Student: A phenylalanine on a target loop sits where the nanobody's CDRs converge. What surrounds it? The target is an archaeal CRAL-TRIO domain-containing protein, possibly just one domain of it.

Target: MIPPINVLFMGSGAVPQIVWAMKVRKERRQQLVDYIEEVGSRYPEGCPLLLLYDFIFMWHLSTRWLYDMLAQLRYERVVVCPRPFHYIVVRKGV

Starting nanobody: EVQLVESGGGLVQAGGFLRLSCELRGSTFSDSAMAWFRQAPGKEREFVAGMTSESYVAEFVKGRFTISRDNAKSTVYLQMSSLKPEDTAIYFCARLEYRDSGGFGVTQEYWGRGTQVTVSS

Backbone model:
């Protein structure tokens, strides 16, 4: 659950940074989902994790970010992991 | 308990060839993802190539590097060809463990100590 935007405007110096960070994380999250789907279209058993390193290299993200985001996407049922190290997008957020 | 032993690095001229080896000791080889990363001085570590049931390479080495394995020796190989000065780095072997209980995915990374590759012009 994302807090309402007006709660995040409690302090001028901190609120814009928090809002910007949440926007960037949401954008990178959606970009990763789109990337998994695009790359994974070539792999019937799911997008290999190892091909997702190109994504985090492009955006200068850590391996920890990648693993945490994939775990979050699984928890939210946006992706499934039908076999170890392979991911399929099942819900695009429509 | 888990050990990754890299070998095969060295000095080579541009256009040359090297084969890196990474031997896994102290665990089952066939149930893991094995990967090569590299780190040049002053740069962040980056993915080079890796293997699960299939092999994958980073875009910047596609067509030049291949990865293979020998399950009997618990060893993964990185065959490097058409080497460029930009490939100069310490090459690290990594092992990724995956656990599906609780939905957490990758739970452990193991790293070798690396092997130096130097490509002179």
């Amino acid at each position: 659950m994302i807090p309402p935007i007006n709660v995040l405007f409690m302090g001028s110096g901190a609120v814009p940074q928090i809002v910007w960070a949440m926007k960037v994380r949401k954008e990178r999250r959606q970009q990763l989902v789109d990337y998994i789907e695009e790359v994974g279209s070539r792999y019937p058993e799911g997008c290999p994790l190892l091909l997702l390193y190109d994504f985090i290299f492009m955006w200068h993200l850590s391996t920890r970010w990648l693993y945490d985001m994939l775990a979050q996407l699984r928890y939210e049922r946006v992706v499934v992991c039908p076999r170890p190290f392979h991911y399929i997008v099942v819900r695009k957020g429509v | 308990e888990v050990q990754l032993v890299e070998s095969g690095g060295g000095l080579v001229q541009a256009g040359g060839f090297l084969r890196l080896s990474c031997e896994l000791r102290g665990s089952t080889f066939s149930d893991s993802a094995m990967a090569w990363f590299r780190q040049a001085p002053g740069k962040e570590r980056e993915f080079v190539a890796g293997m699960t049931s299939e092999s994958y390479v980073a875009e910047f080495v596609k067509g030049r590097f291949t990865i293979s394995r020998d399950n009997a020796k618990s060893t993964v190989y990185l065959q490097m060809s058409s080497l460029k000065p930009e490939d100069t780095a310490i090459y690290f072997c990594a092992r990724l463990e995956y656990r599906d209980s609780g939905g957490f995915g990758v739970t452990q990374e193991y790293w070798g100590r690396g092997t130096q590759v130097t490509v002179s012009s």

Tutor: That is target F85, numbering each chain sequentially, with no antibody scheme. Binder A33, T52, L96, Y98 and V106 gather around it. The site also includes the target's hydrophobic L49, L50, Y53 and Y67, and its charged R74 and R83. However believable they seem, all structures and binding effects here are computed, not measured.

Student: The first trial edits the binder's CDR2, with T to P at position 52 and A to I at position 58. T52 rests on target L50 and F85, while A58 grazes target D54.

Tutor: The predicted loss is large, and no reliable pose emerges. Proline may distort the loop or isoleucine may crowd its neighbours, but the effects cannot be separated.

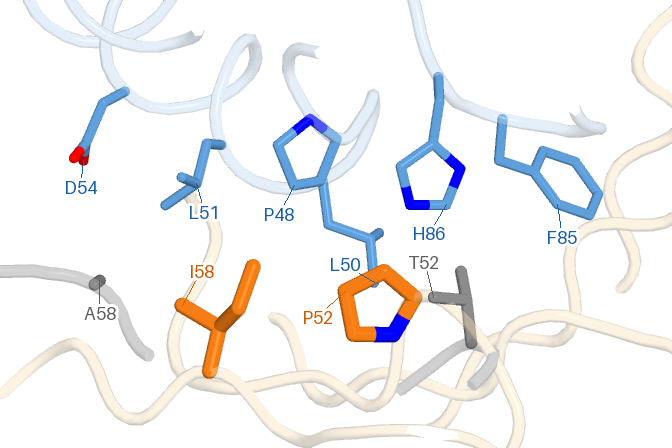
T to P at position 52 and A to I at position 58 near target L50, D54 and F85, with old side chains gray, new ones orange and target residues blue. Only one of the repeated predictions is pictured each time, with dashes for its possible hydrogen bonds; the description keeps to bonds found in a majority of the models.

Student: What about L to R at position 96, in CDR3? The leucine lies against target Y53 and F85.

Tutor: Predicted affinity falls sharply, leaving the binder's placement uncertain. A long, charged side chain probably suits these aromatic surroundings poorly.

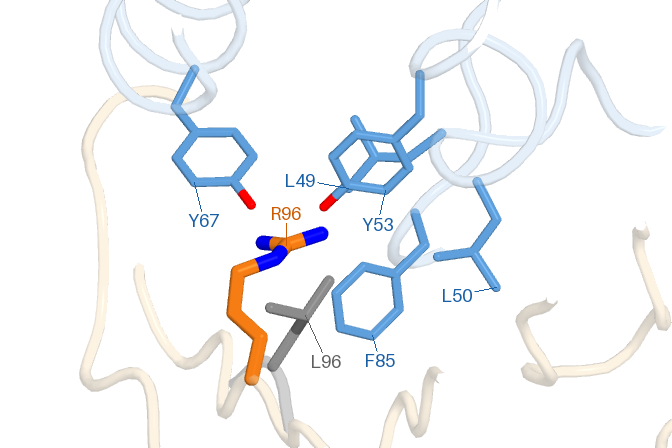
L to R at position 96, overlaid on the earlier pose beside target Y53 and F85.

Student: And G to S at position 105, where glycine skims target R74 and Y87?

Tutor: That is predicted to be neutral, so the starting nanobody remains the working design. Serine finds no lasting partner, which may be why it matters little.

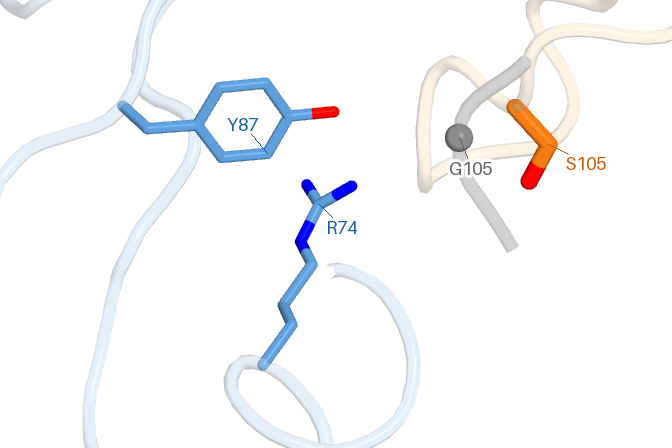
G to S at position 105, near target R74 and Y87.

Student: Next is T to I at position 107, also in CDR3. The threonine has no consistent target contact.

Tutor: Predicted affinity rises, and I107 enters the working design. It packs against target L49 and Y67, plausibly covering hydrophobic surface that threonine leaves unused. Binder F104 also meets target Y75, while binder V106 leaves target Y67 and F85.

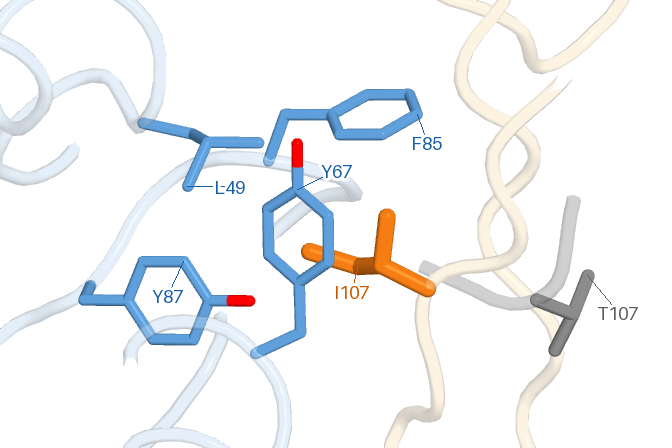
T to I at position 107, with target L49 and Y67.

Student: How about G to E at position 50 with Y to F at position 56? In CDR2, G50 brushes target L50, and Y56 covers target P48, L50 and L51.

Tutor: The predicted effect is strongly negative, with no dependable pose. Glutamate may force bulk and charge against a leucine, though the missing tyrosine hydroxyl could also matter.

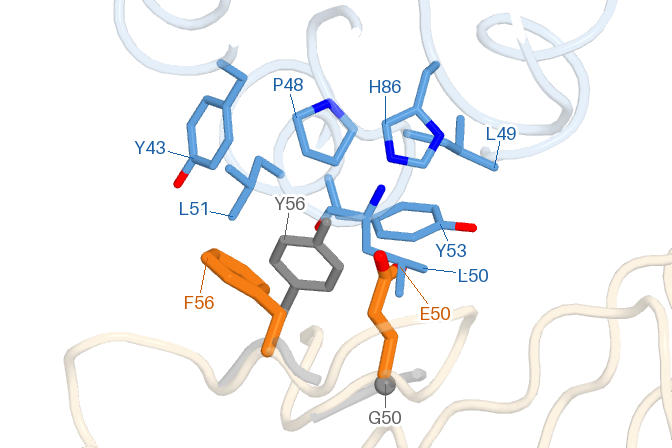
G to E at position 50 and Y to F at position 56, overlaid on the earlier pose near target P48, L50 and L51.

Student: Binder E109, in CDR3, hydrogen-bonds to target T63 and Y67 and leans on that tyrosine. What does E to I at position 109 do?

Tutor: It brings a large predicted loss, and the binder cannot be placed reliably. Isoleucine's side chain cannot accept hydrogen bonds from those hydroxyls, a likely cause.

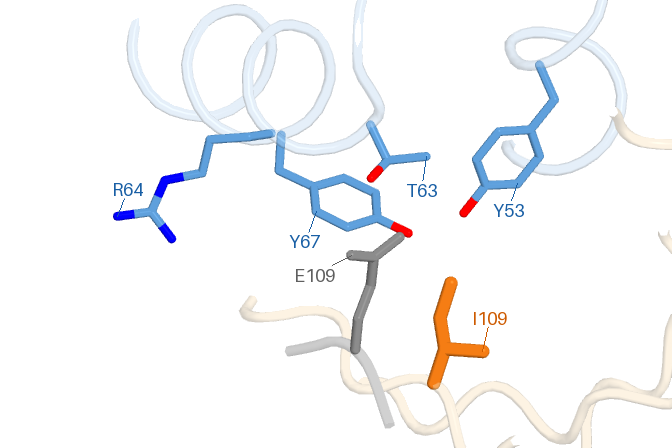
E to I at position 109, beside target T63 and Y67.

Student: Then comes A to V at position 33, in CDR1, with G to D at position 105. A33 touches target F85, and G105 just reaches target R74.

Tutor: The pair is predicted to be deleterious. V33 contacts target L50 and F85, and D105 forms a salt bridge with target R74, but the pose shifts and binder F47 loses target Y53. The rearrangement may cost more than the new contacts supply.

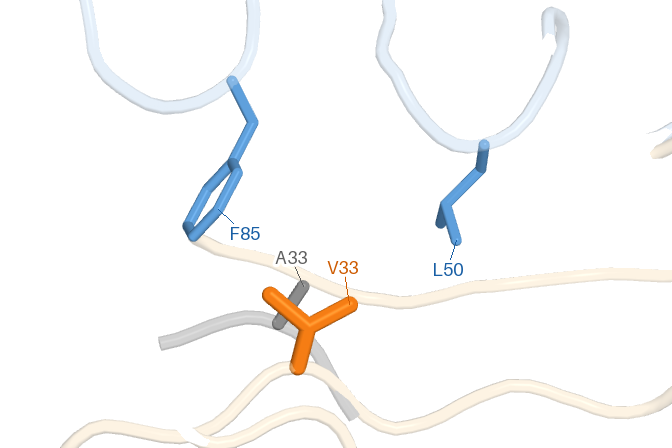
A to V at position 33, with target L50 and F85.

Student: What of F to Y at position 104 with I to A at position 107? F104 lies on target Y75, and I107 on target L49 and Y67.

Tutor: Predicted affinity falls. Y104 meets target A71 instead, while A107 keeps target Y67 but loses L49. Alanine may be too short to span that patch, although either edit could be responsible.

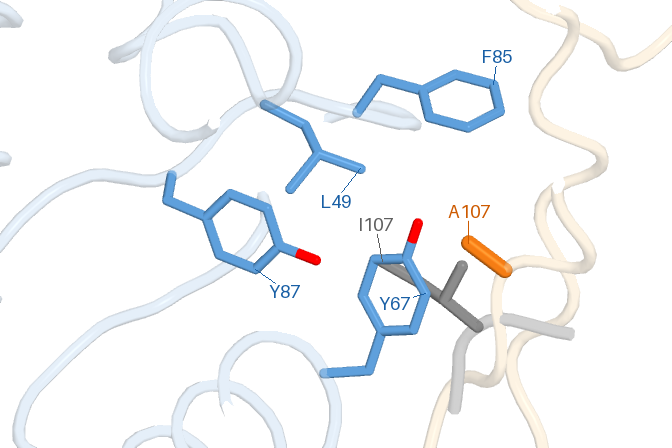
I to A at position 107, near target L49 and Y67.

Student: Another trial combines S to D at position 53 and I to W at position 107. S53, in CDR2, hydrogen-bonds to target R83, and I107 contacts target L49 and Y67.

Tutor: A large predicted loss follows, without a trustworthy pose. Aspartate looks compatible with arginine, so tryptophan's bulk is a reasonable suspect, but neither edit is isolated.

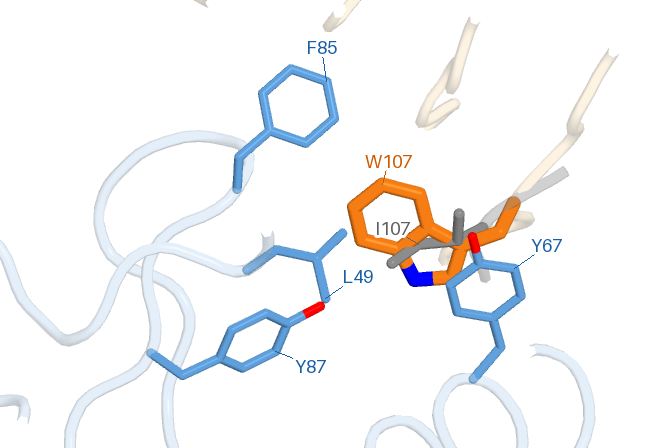
I to W at position 107, beside target L49 and Y67.

Student: In the working design, L96 rests on target F85. How does L to N at position 96 fare?

Tutor: It is predicted to be strongly deleterious, and no clear pose emerges. Asparagine is near leucine in size, which points to its polarity as the problem.

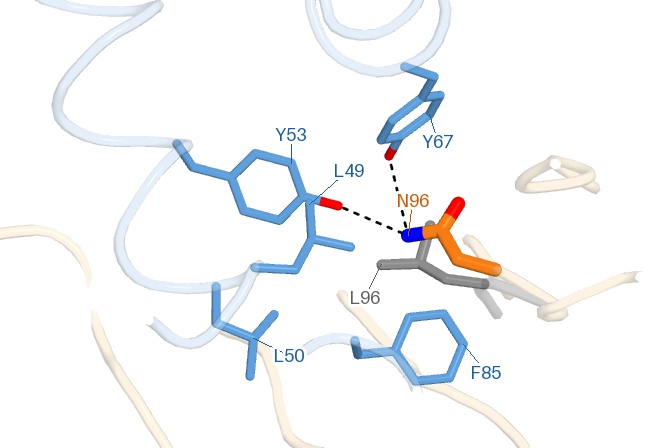
L to N at position 96, among target L49, Y53 and F85.

Student: And L to D at position 96, replacing that same contact with target F85?

Tutor: Predicted affinity falls steeply, again with uncertain placement. Burying a carboxylate against hydrophobic residues probably strips away its water without compensation.

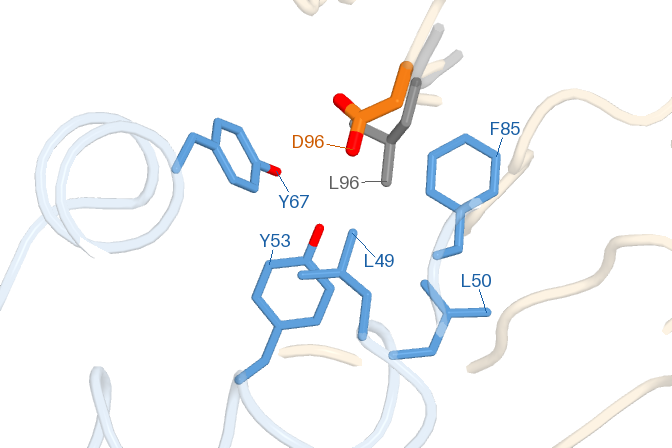
L to D at position 96, overlaid on the earlier pose near target Y53 and F85.

Student: Consider S to V at position 32 and G to Q at position 105. The old residues graze target F85 and R74, respectively.

Tutor: The predicted effect is neutral, and neither edit is kept. V32 stays marginal. Q105 packs against target Y87 and hydrogen-bonds to it, but binder Y98 loses its bond to target R74, so the changes may cancel.

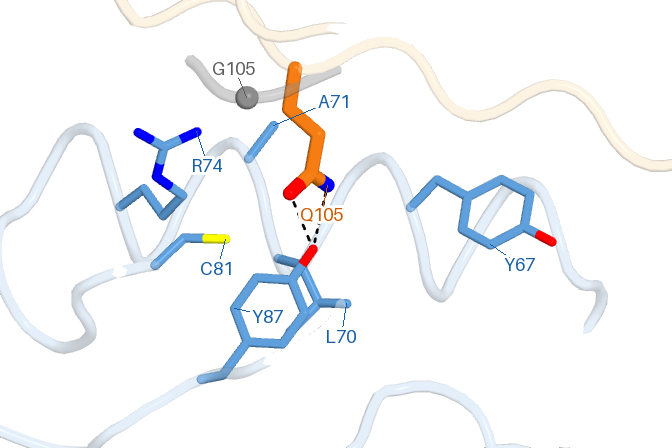
G to Q at position 105, with target R74 and Y87.

Student: What happens with F to L at position 104 and I to L at position 107? F104 contacts target Y75, and I107 target L49 and Y67.

Tutor: The predicted loss is large, with no convincing pose. Both positions stay hydrophobic, so shape may matter, but there are no contacts to explain so steep a drop.

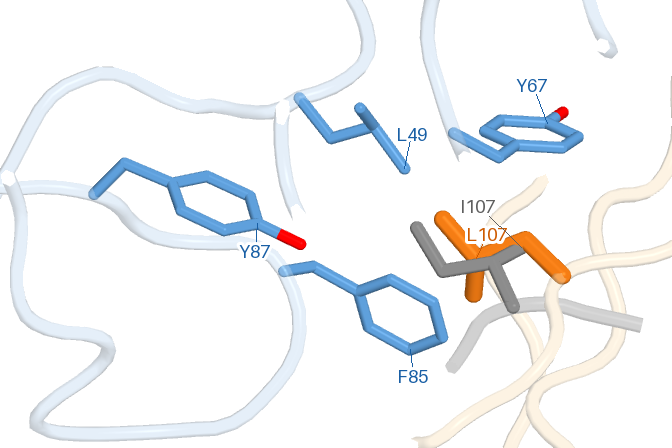
I to L at position 107, near target L49 and Y67.

Student: Now take G to E at position 103 with E to F at position 109. G103 skims target R74, and E109 hydrogen-bonds to target T63 and Y67.

Tutor: Their predicted effect is strongly negative, and the pose is unresolved. Phenylalanine cannot replace those bonds, echoing the isoleucine result here, though the edit at 103 may contribute.

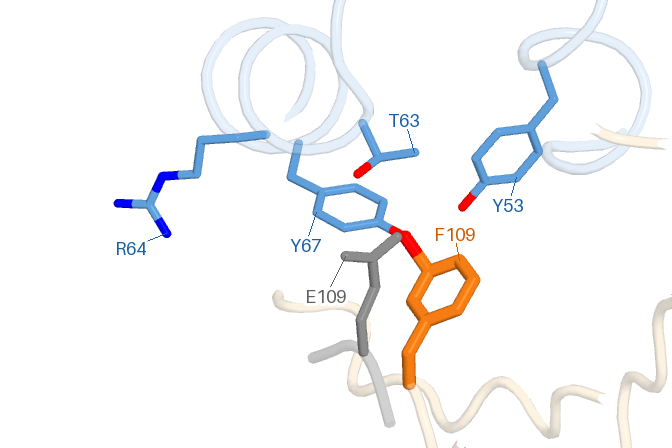
E to F at position 109, beside target T63 and Y67.

Student: How about F to E at position 104 with E to D at position 109? F104 sits on target Y75, and E109 bonds to target T63 and Y67.

Tutor: This is a predicted gain, and both join the working design. D109 keeps the bonds with a shorter side chain, while E104 only brushes target R74 and Y75. Binder framework residues F37 and R45 meet target F57, but they also do so in some losing variants, so the contacts leave the gain unexplained.

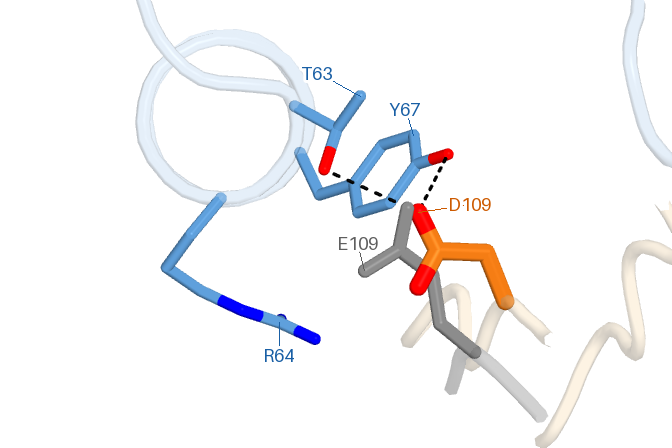
E to D at position 109, with target T63, R64 and Y67.

Student: From that light contact with target R74 and Y75, what does E to T at position 104 change?

Tutor: Predicted affinity holds about level, so the working design keeps E104. Threonine packs against target A71 and Y75 and makes a backbone hydrogen bond to target R74, which binder D100 and G103 also engage. These added contacts do not explain the flat result.

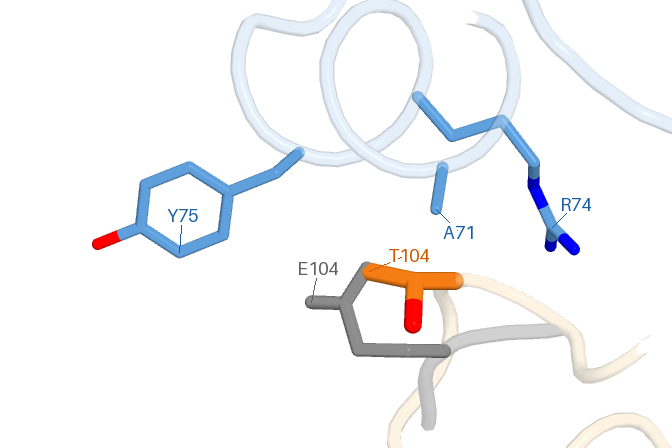
E to T at position 104, near target A71, R74 and Y75.

Student: Suppose L to I at position 96 accompanies E to T at position 104. L96 now touches target L49, Y53 and F85, and E104 still grazes target R74 and Y75.

Tutor: Together they are predicted to be beneficial, and both are carried forward. T104 repeats the contacts just described, I96 keeps only target F85, and binder A33 and A35 reach target L50. Since threonine alone is neutral, isoleucine seems to make the difference, at least alongside it, perhaps by letting neighbours settle closer.

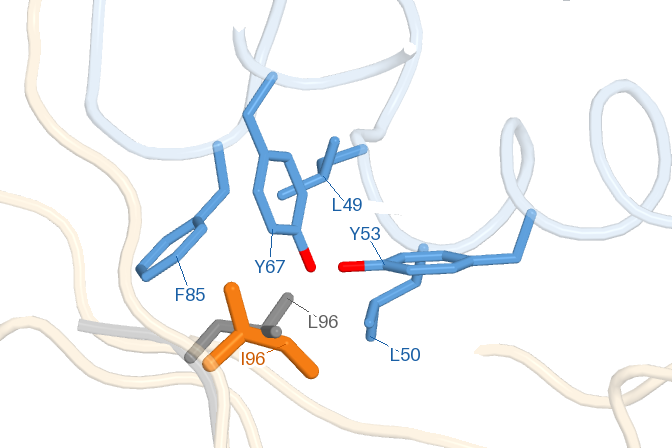
L to I at position 96, among target L49, L50, Y53 and F85.

Student: Back in CDR2, what about G to E at position 50 with T to S at position 52? G50 lightly meets target L50, and T52 rests on target F85.

Tutor: Predicted affinity falls a long way, with no reliable placement. Both trials with glutamate at 50 end this way, suggesting little room there, but losing threonine's methyl group could hurt too.

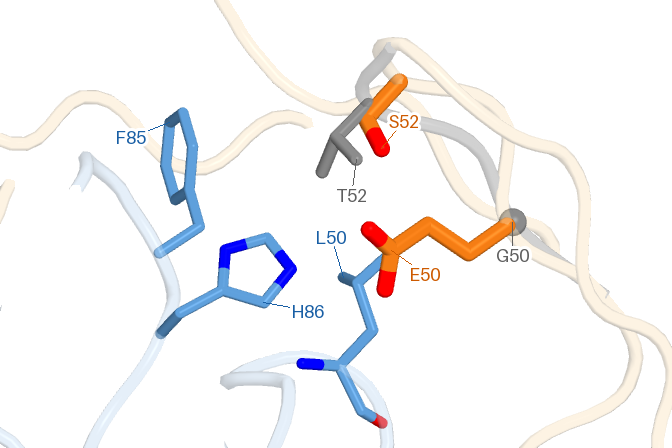
G to E at position 50 and T to S at position 52, overlaid on the earlier pose beside target L50, F85 and H86.

Student: And R to Y at position 99 with V to R at position 106? Neither CDR3 residue has a stable target contact.

Tutor: The pair is predicted to be neutral and is not adopted. The replacements find no steady partners either, which probably explains the tolerance.

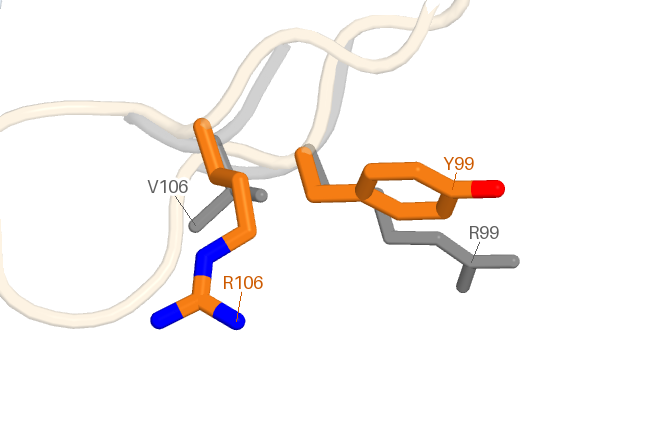
R to Y at position 99 and V to R at position 106, with no target residue close enough to draw.

Student: Which design comes out best overall?

Tutor: The one carrying I96, T104, I107 and D109. Its predicted gain over the start is large, though confidence in its modelled interface is moderate.

Final nanobody: EVQLVESGGGLVQAGGFLRLSCELRGSTFSDSAMAWFRQAPGKEREFVAGMTSESYVAEFVKGRFTISRDNAKSTVYLQMSSLKPEDTAIYFCARIEYRDSGGTGVIQDYWGRGTQVTVSS

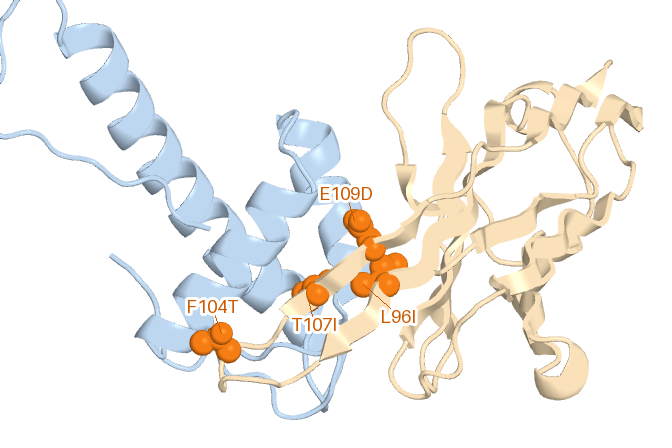
The whole final complex, with the target pale blue, the binder pale orange and side chains that differ from the start as orange spheres.

Student: So what does this target want from a binder?

Tutor: The predictions favor closely fitted hydrophobic side chains: isoleucine at 96 against target F85, supported by binder A33, T52 and Y98, and isoleucine at 107 against target L49 and Y67. The binder's framework aromatics F37 and F47 cover target L50, L51, Y53 and F57.

Around that core, they favor a carboxylate at 109 for target T63 and Y67. In the best model, binder S53 and E54 engage target R83, binder Y98 and D100 engage target R74, and threonine at 104 fits beside target A71 and Y75.

They argue against polar or charged residues at 96 and hydrophobic ones at 109. Less certainly, because those edits come paired, they also disfavor glutamate at 50, replacing T52, and shrinking, enlarging or reshaping I107.